# Fitting a nanobody to an Asp23/Gls24 family protein

The surface this nanobody covers is largely helical, with an adjoining loop, and mixes charged side chains with hydrophobic ones. It belongs to an Asp23/Gls24 family envelope stress response protein from Mycoplasmatota, and the sequence shown may be a single domain. All structures and effects on binding here come from prediction rather than laboratory measurement.

Target sequence: MNEKKSFVLDLFIDAIKTSPGIKEIIGLEENYDKDKKEDKLNVEYINNAWDLSVSLIILKNANCKDILNSISSLLNYRFKQEKLKLGKINIYIEGISND

Starting nanobody: QVQLVESGGGLVQAGDSLRLSCAASGRGVSRANFGWFRQALGKEREFVAVIKWYLDSTYYTDSVKGRFTISRDNAKNTVYLQMNSLKPEDTAVYYCARLGLGLGYRYYSPEGVEYWGQGTQVTVSS

Residues are numbered sequentially along each chain, not by an antibody convention. Each trial edits the best design so far, called the reference, and is compared with it.

## Trial 1: R31G/Y54D

Once R31G/Y54D is introduced, the nanobody becomes a weaker predicted binder. In the reference, CDR1's Arg31 rests against target Leu28, Glu29 and Glu30 and hydrogen-bonds to the backbone of target Tyr32. CDR2's Tyr54 covers target Lys5, Ser6 and Leu9. The variant has no reliable pose. Both edits remove large contact surfaces, so neither can be blamed alone.

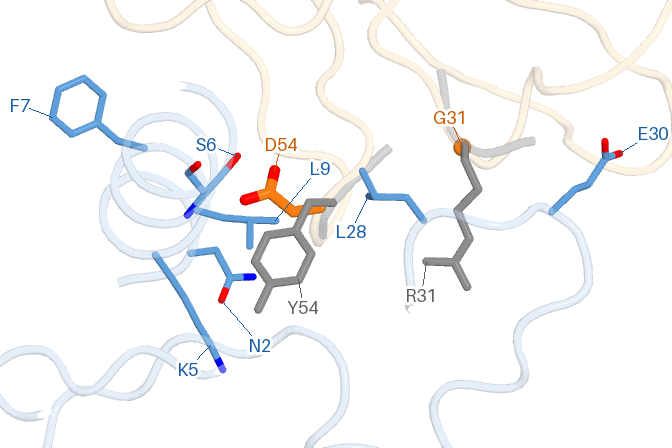
R31G/Y54D laid onto the reference pose near target Lys5, Leu9 and Leu28, with old side chains gray, new ones orange and target residues blue. Each close-up shows one of several predicted models, with close polar atoms joined by dashes; the text counts only contacts that most of the models share.

## Trial 2: K52S

K52S makes the nanobody bind worse in the prediction. CDR2's Lys52 forms a salt bridge with target Asp10, whereas the serine variant cannot be placed with confidence. Serine may be too short to engage the helix from here.

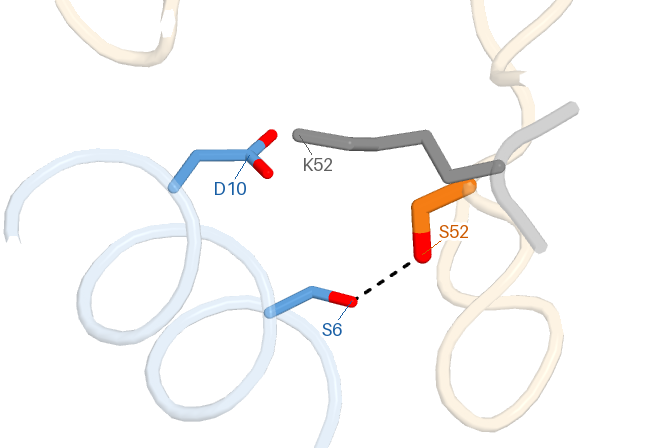
K52S beside target Ser6 and Asp10.

## Trial 3: G102N/R106K

The computed effect of G102N/R106K is unfavorable for binding. In CDR3, Gly102 grazes target Asp10, Ile13 and Asp14, while Arg106 has no stable partner. The variant's pose is uncertain, and the two edits' effects cannot be separated.

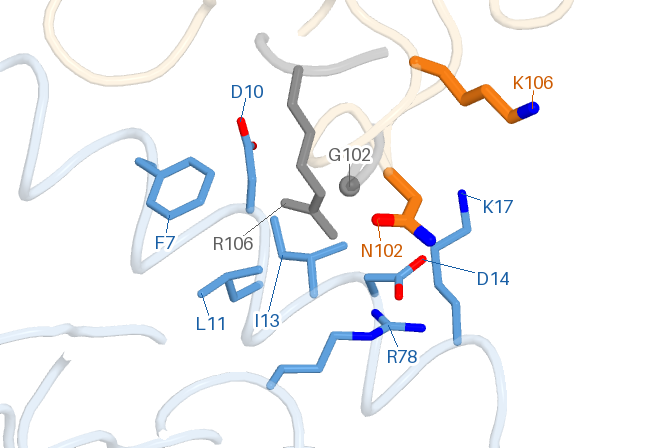
G102N/R106K laid onto the reference pose near target Asp10, Asp14 and Arg78.

## Trial 4: G102L

G102L is expected to lower affinity for the target. Glycine's light contact with the helix gives way to an unresolved pose. With both asparagine and leucine appearing in weaker designs, the loop may need glycine's small size or backbone freedom here.

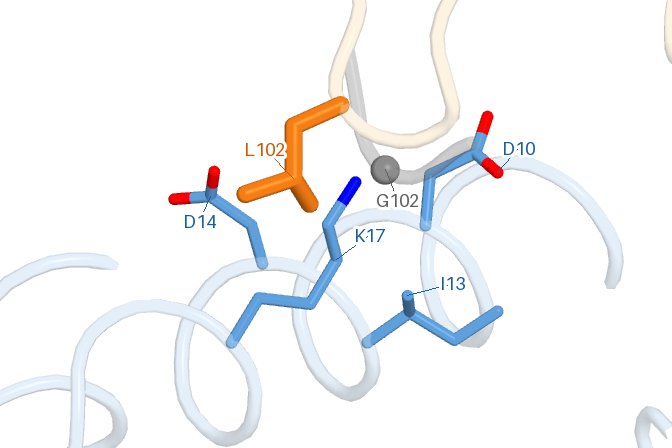
G102L laid onto the reference pose near target Asp10, Ile13, Asp14 and Lys17.

## Trial 5: S57A

Judged against the reference, S57A confers about the same predicted binding. CDR2's Ser57 hydrogen-bonds to the backbone of target Asn2, while alanine only brushes Asn2, Glu3 and Ser6. Binder Arg31 also loses its bond to target Tyr32. Neither bond seems essential, perhaps because water can satisfy the same polar groups. The reference stays.

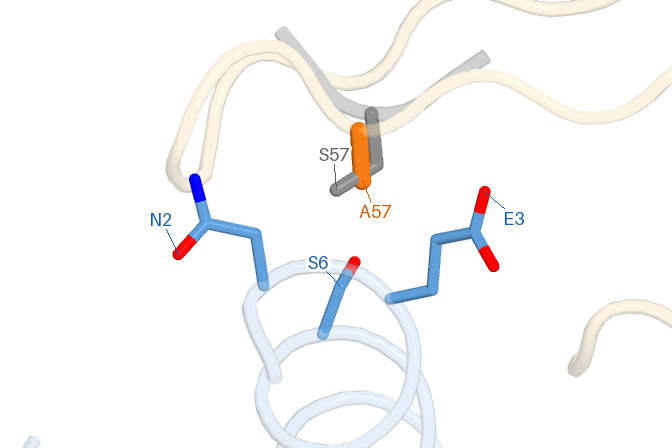
S57A beside target Asn2, Glu3 and Ser6.

## Trial 6: Y59Q

With Y59Q, the modelled binder becomes neither appreciably tighter nor weaker. CDR2's Tyr59 leans on target Glu3 and hydrogen-bonds to its backbone. Glutamine hardly reaches it, and binder Ser57 loses its bond to target Asn2. These bonds at the helix tip appear to contribute little, and the reference is unchanged.

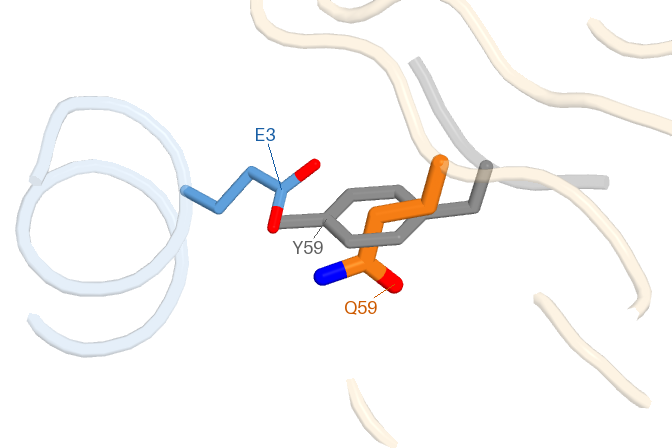
Y59Q beside target Glu3.

## Trial 7: R106S

The prediction has R106S binding the target less well. Binder Arg106 makes no persistent contact in the reference, yet the serine variant has no dependable pose. The contacts do not explain this loss.

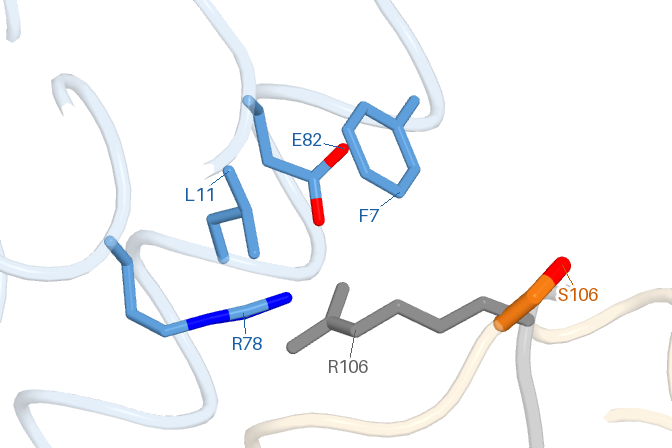
R106S near target Phe7, Leu11, Arg78 and Glu82.

## Trial 8: L101F/Y107R

For L101F/Y107R, the modelled effect on binding is favorable. In CDR3, Leu101 touches target Leu28 and makes a backbone hydrogen bond to target Lys17. Phe101 instead spreads over target Asp10, Ile13, Asp14 and Lys17. Tyr107 has no steady partner, whereas Arg107 forms a salt bridge with target Glu82.

Binder Tyr105 also settles against target Leu11, Arg78 and Glu82, although Ser57 loses its bond to target Asn2. A broader hydrophobic face and a complementary charge plausibly help CDR3 span two helices, but neither edit is tested alone. Both carry forward in the new reference.

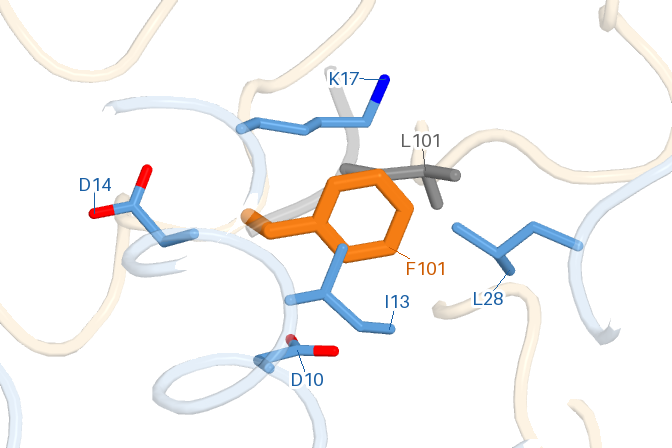
L101F among target Asp10, Ile13, Asp14, Lys17 and Leu28.

## Trial 9: K52H

K52H is expected to raise affinity. In this reference, binder Lys52 hydrogen-bonds to target Ser6 and both touches and ion-pairs with target Asp10. Histidine simply rests against Ser6. Meanwhile, binder Trp53 gains contact with target Leu9 and Leu41, and binder Arg31 with target Leu28.

The salt bridge is therefore dispensable in this design. A compact ring may fill space that serine leaves empty while letting its neighbors reach hydrophobic surface. His52 joins the reference.

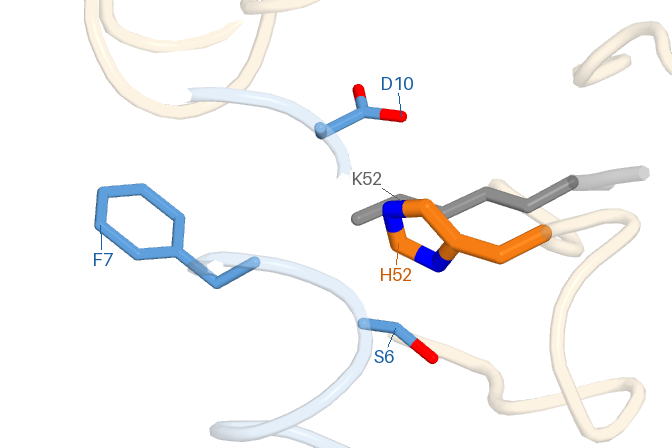
K52H beside target Ser6, Phe7 and Asp10.

## Trial 10: L55I

Against the reference, L55I confers greatly diminished predicted binding. CDR2's Leu55 lies against target Asn2 and Lys5, and the isoleucine variant yields no trustworthy pose. The two residues are equal in size, so isoleucine's branching next to the backbone may be the difficulty.

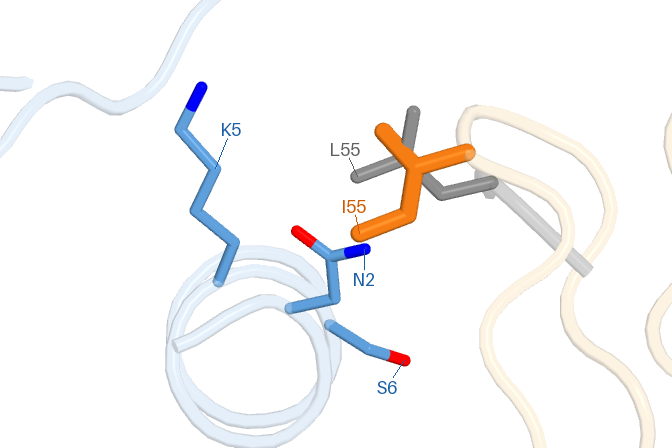
L55I beside target Asn2, Lys5 and Ser6.

## Trial 11: L55D

Once L55D is introduced, predicted binding weakens. Aspartate trades leucine's packing for a hydrogen bond to target Ser6, and the pose shifts. Binder Arg31 gains contact with target Gly27, but Tyr54 loses its backbone bond to target Ser6, Ser57 leaves target Asn2, and Phe101 leaves target Asp14. The new polar bond apparently cannot replace leucine's fit.

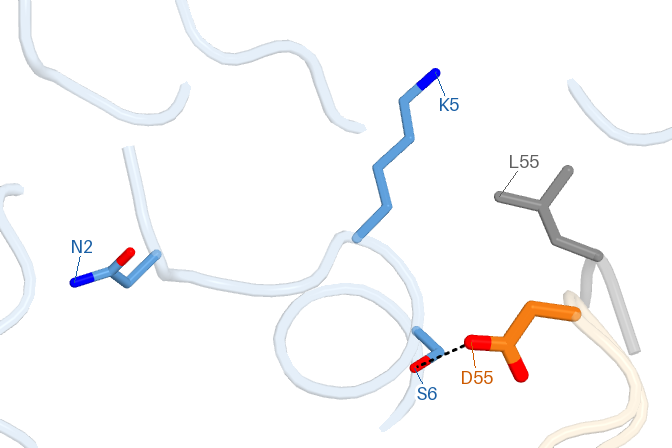
L55D beside target Asn2, Lys5 and Ser6.

## Trial 12: L55F

L55F makes the modelled nanobody bind far worse. Leucine's contacts with target Asn2 and Lys5 give way to an uncertain placement. Both hydrophobic replacements fare worse than aspartate, suggesting that this position depends on leucine's shape more than on hydrophobicity alone.

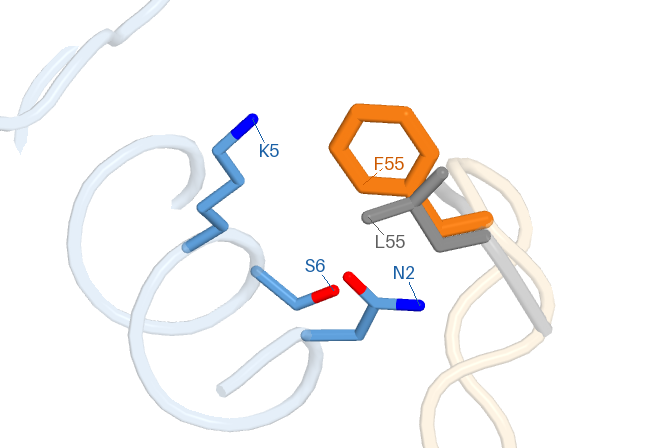
L55F beside target Asn2, Lys5 and Ser6.

## Trial 13: G104L

The computed effect of G104L is strongly unfavorable. CDR3's Gly104 only skims target Phe7. Leucine packs against Phe7 and Glu82, and binder Leu103 gains a backbone hydrogen bond to target Asp10. However, binder Tyr105 loses target Glu82, Trp53 loses target Leu41, and Ser57 loses target Asn2. The added bulk seems to gain local contacts by unseating more useful ones.

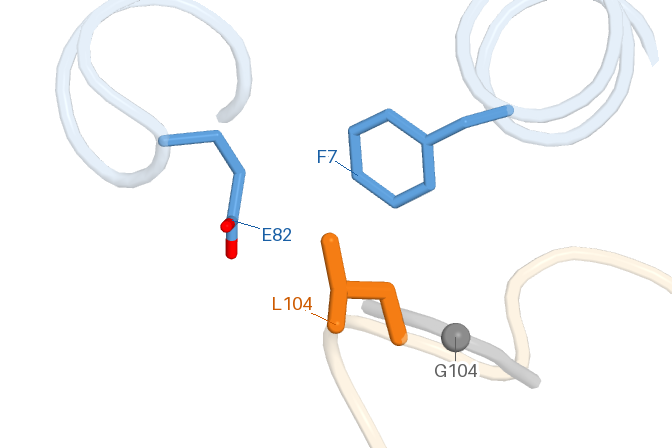
G104L beside target Phe7 and Glu82.

## Trial 14: T58Y

T58Y is expected to lower affinity sharply. CDR2's Thr58 makes only glancing contact with target Glu3, and the tyrosine variant has no reliable pose. So slight a contact does not account for so large a loss.

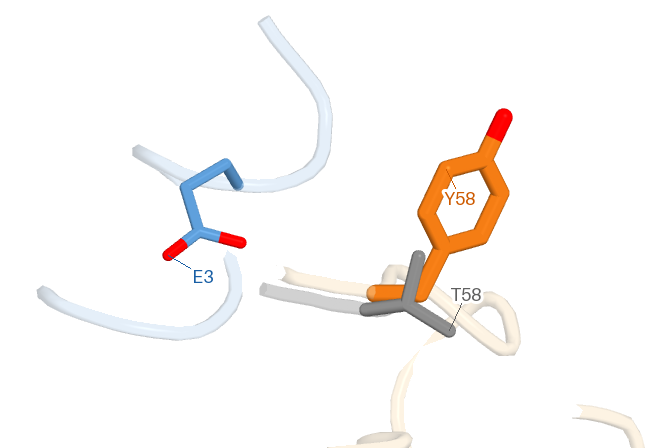
T58Y near target Glu3.

## Trial 15: T58E

Compared with the reference, T58E confers much weaker predicted binding. Threonine's faint contact with target Glu3 again gives way to an unresolved pose. Since an aromatic and an acidic residue both fare poorly, threonine may support CDR2's own structure, although the contacts cannot confirm this.

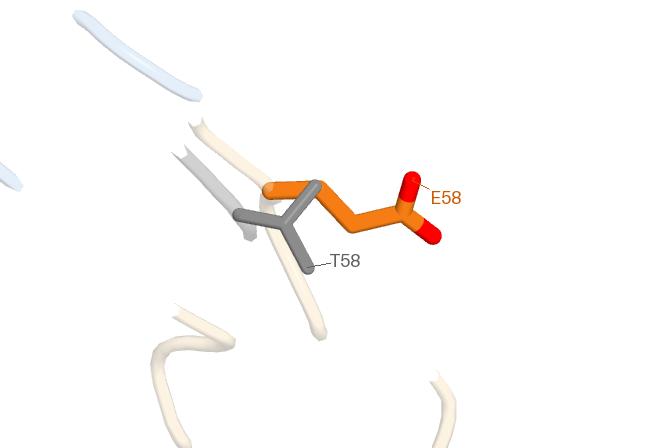
T58E, with no target residue close enough to draw.

## Trial 16: N33Y

With N33Y, the nanobody becomes a far weaker binder in the prediction. CDR1's Asn33 hydrogen-bonds to target Asp10, while the tyrosine variant cannot be confidently positioned. A small amide suits this carboxylate, and a large ring probably disrupts the pairing or crowds the site.

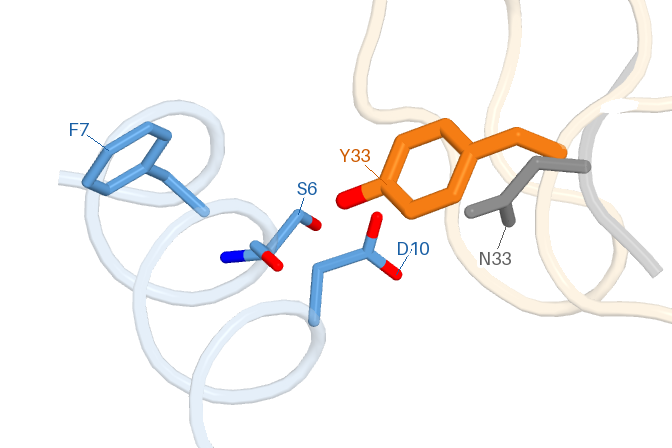
N33Y laid onto the reference pose near target Ser6, Phe7 and Asp10.

## Trial 17: Y105A

Y105A leaves the nanobody binding much worse in the model. CDR3's Tyr105 nestles against target Leu11, Arg78, Gln81 and Glu82 and hydrogen-bonds to Gln81. Alanine has neither the ring nor the hydroxyl, and no dependable pose emerges. The tyrosine likely anchors CDR3 between the two helices.

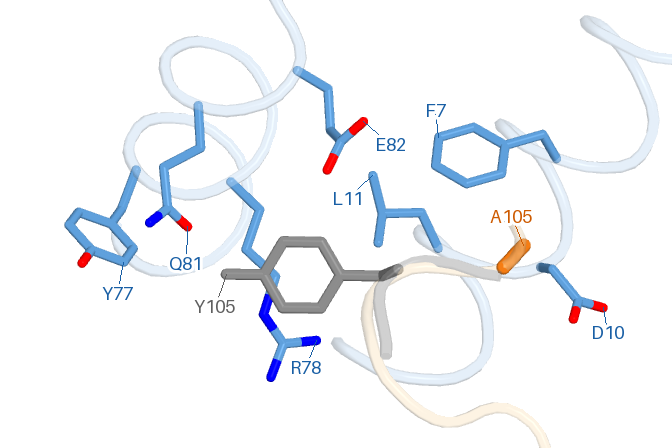
Y105A laid onto the reference pose near target Leu11, Arg78, Gln81 and Glu82.

## Trial 18: G28T

The predicted effect of G28T is favorable for binding. Neither glycine nor threonine at this CDR1 position holds a steady target contact in this comparison, but neighboring Val29 gains one with target Glu30. Threonine may restrict the loop to a useful shape, so the benefit appears indirect. The edit is kept.

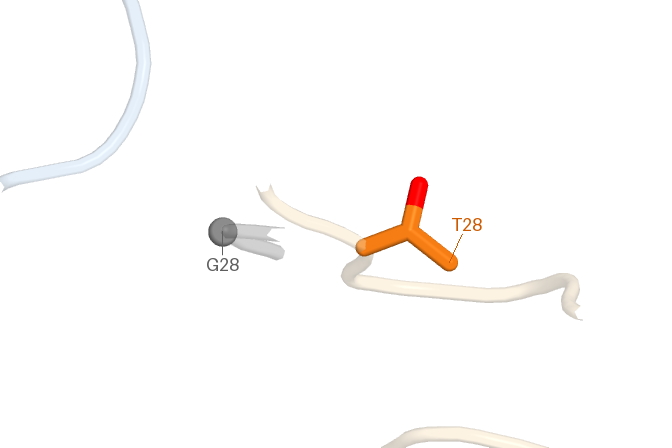
G28T, with the old binder laid onto the new pose and no target residue close enough to draw.

## The resulting design

The best design carries G28T/K52H/L101F/Y107R. It is predicted to bind far better than the starting nanobody, with moderate confidence in its interface.

Final nanobody: QVQLVESGGGLVQAGDSLRLSCAASGRTVSRANFGWFRQALGKEREFVAVIHWYLDSTYYTDSVKGRFTISRDNAKNTVYLQMNSLKPEDTAVYYCARLGFGLGYRRYSPEGVEYWGQGTQVTVSS

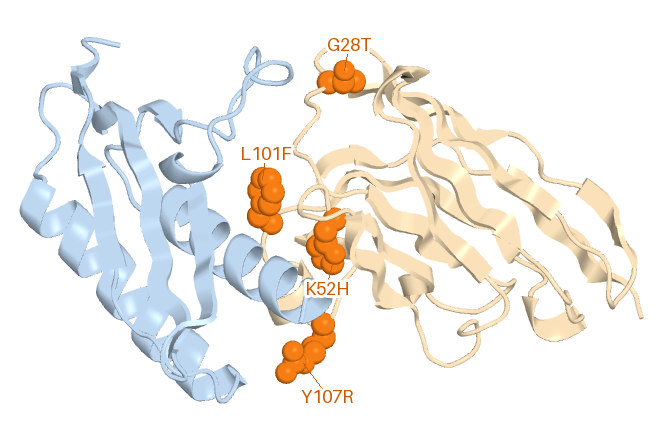
The final complex, with the target pale blue, the binder pale orange and side chains that differ from the start as orange spheres.

## What this target wants

The predictions favor aromatic coverage of the target's first helix. Binder His52 meets target Ser6, Trp53 covers Leu9 and Leu28, Tyr54 covers Lys5 and Leu9, and Phe101 lies over Ile13, Lys17 and Leu28. Binder Tyr105 links target Leu11 to the helix bearing Arg78, Gln81 and Glu82. Position 55 favors leucine specifically, against target Asn2 and Lys5.

The target's acidic residues take polar partners: binder Asn33 for Asp10, Arg106 for Asp14 and Arg107 for Glu82. Arg106 also sits near the like charge of target Arg78, and the support for Phe101 and Arg107 comes only as a pair.

Threonine is favored at binder positions 28 and 58 despite little direct contact, while 57 and 59 tolerate the replacements tried. The predictions argue against adding bulk at binder positions 33, 102 or 104, against shrinking 52, 105 or 106 to serine or alanine, and against gaining a local contact at the expense of the surrounding fit.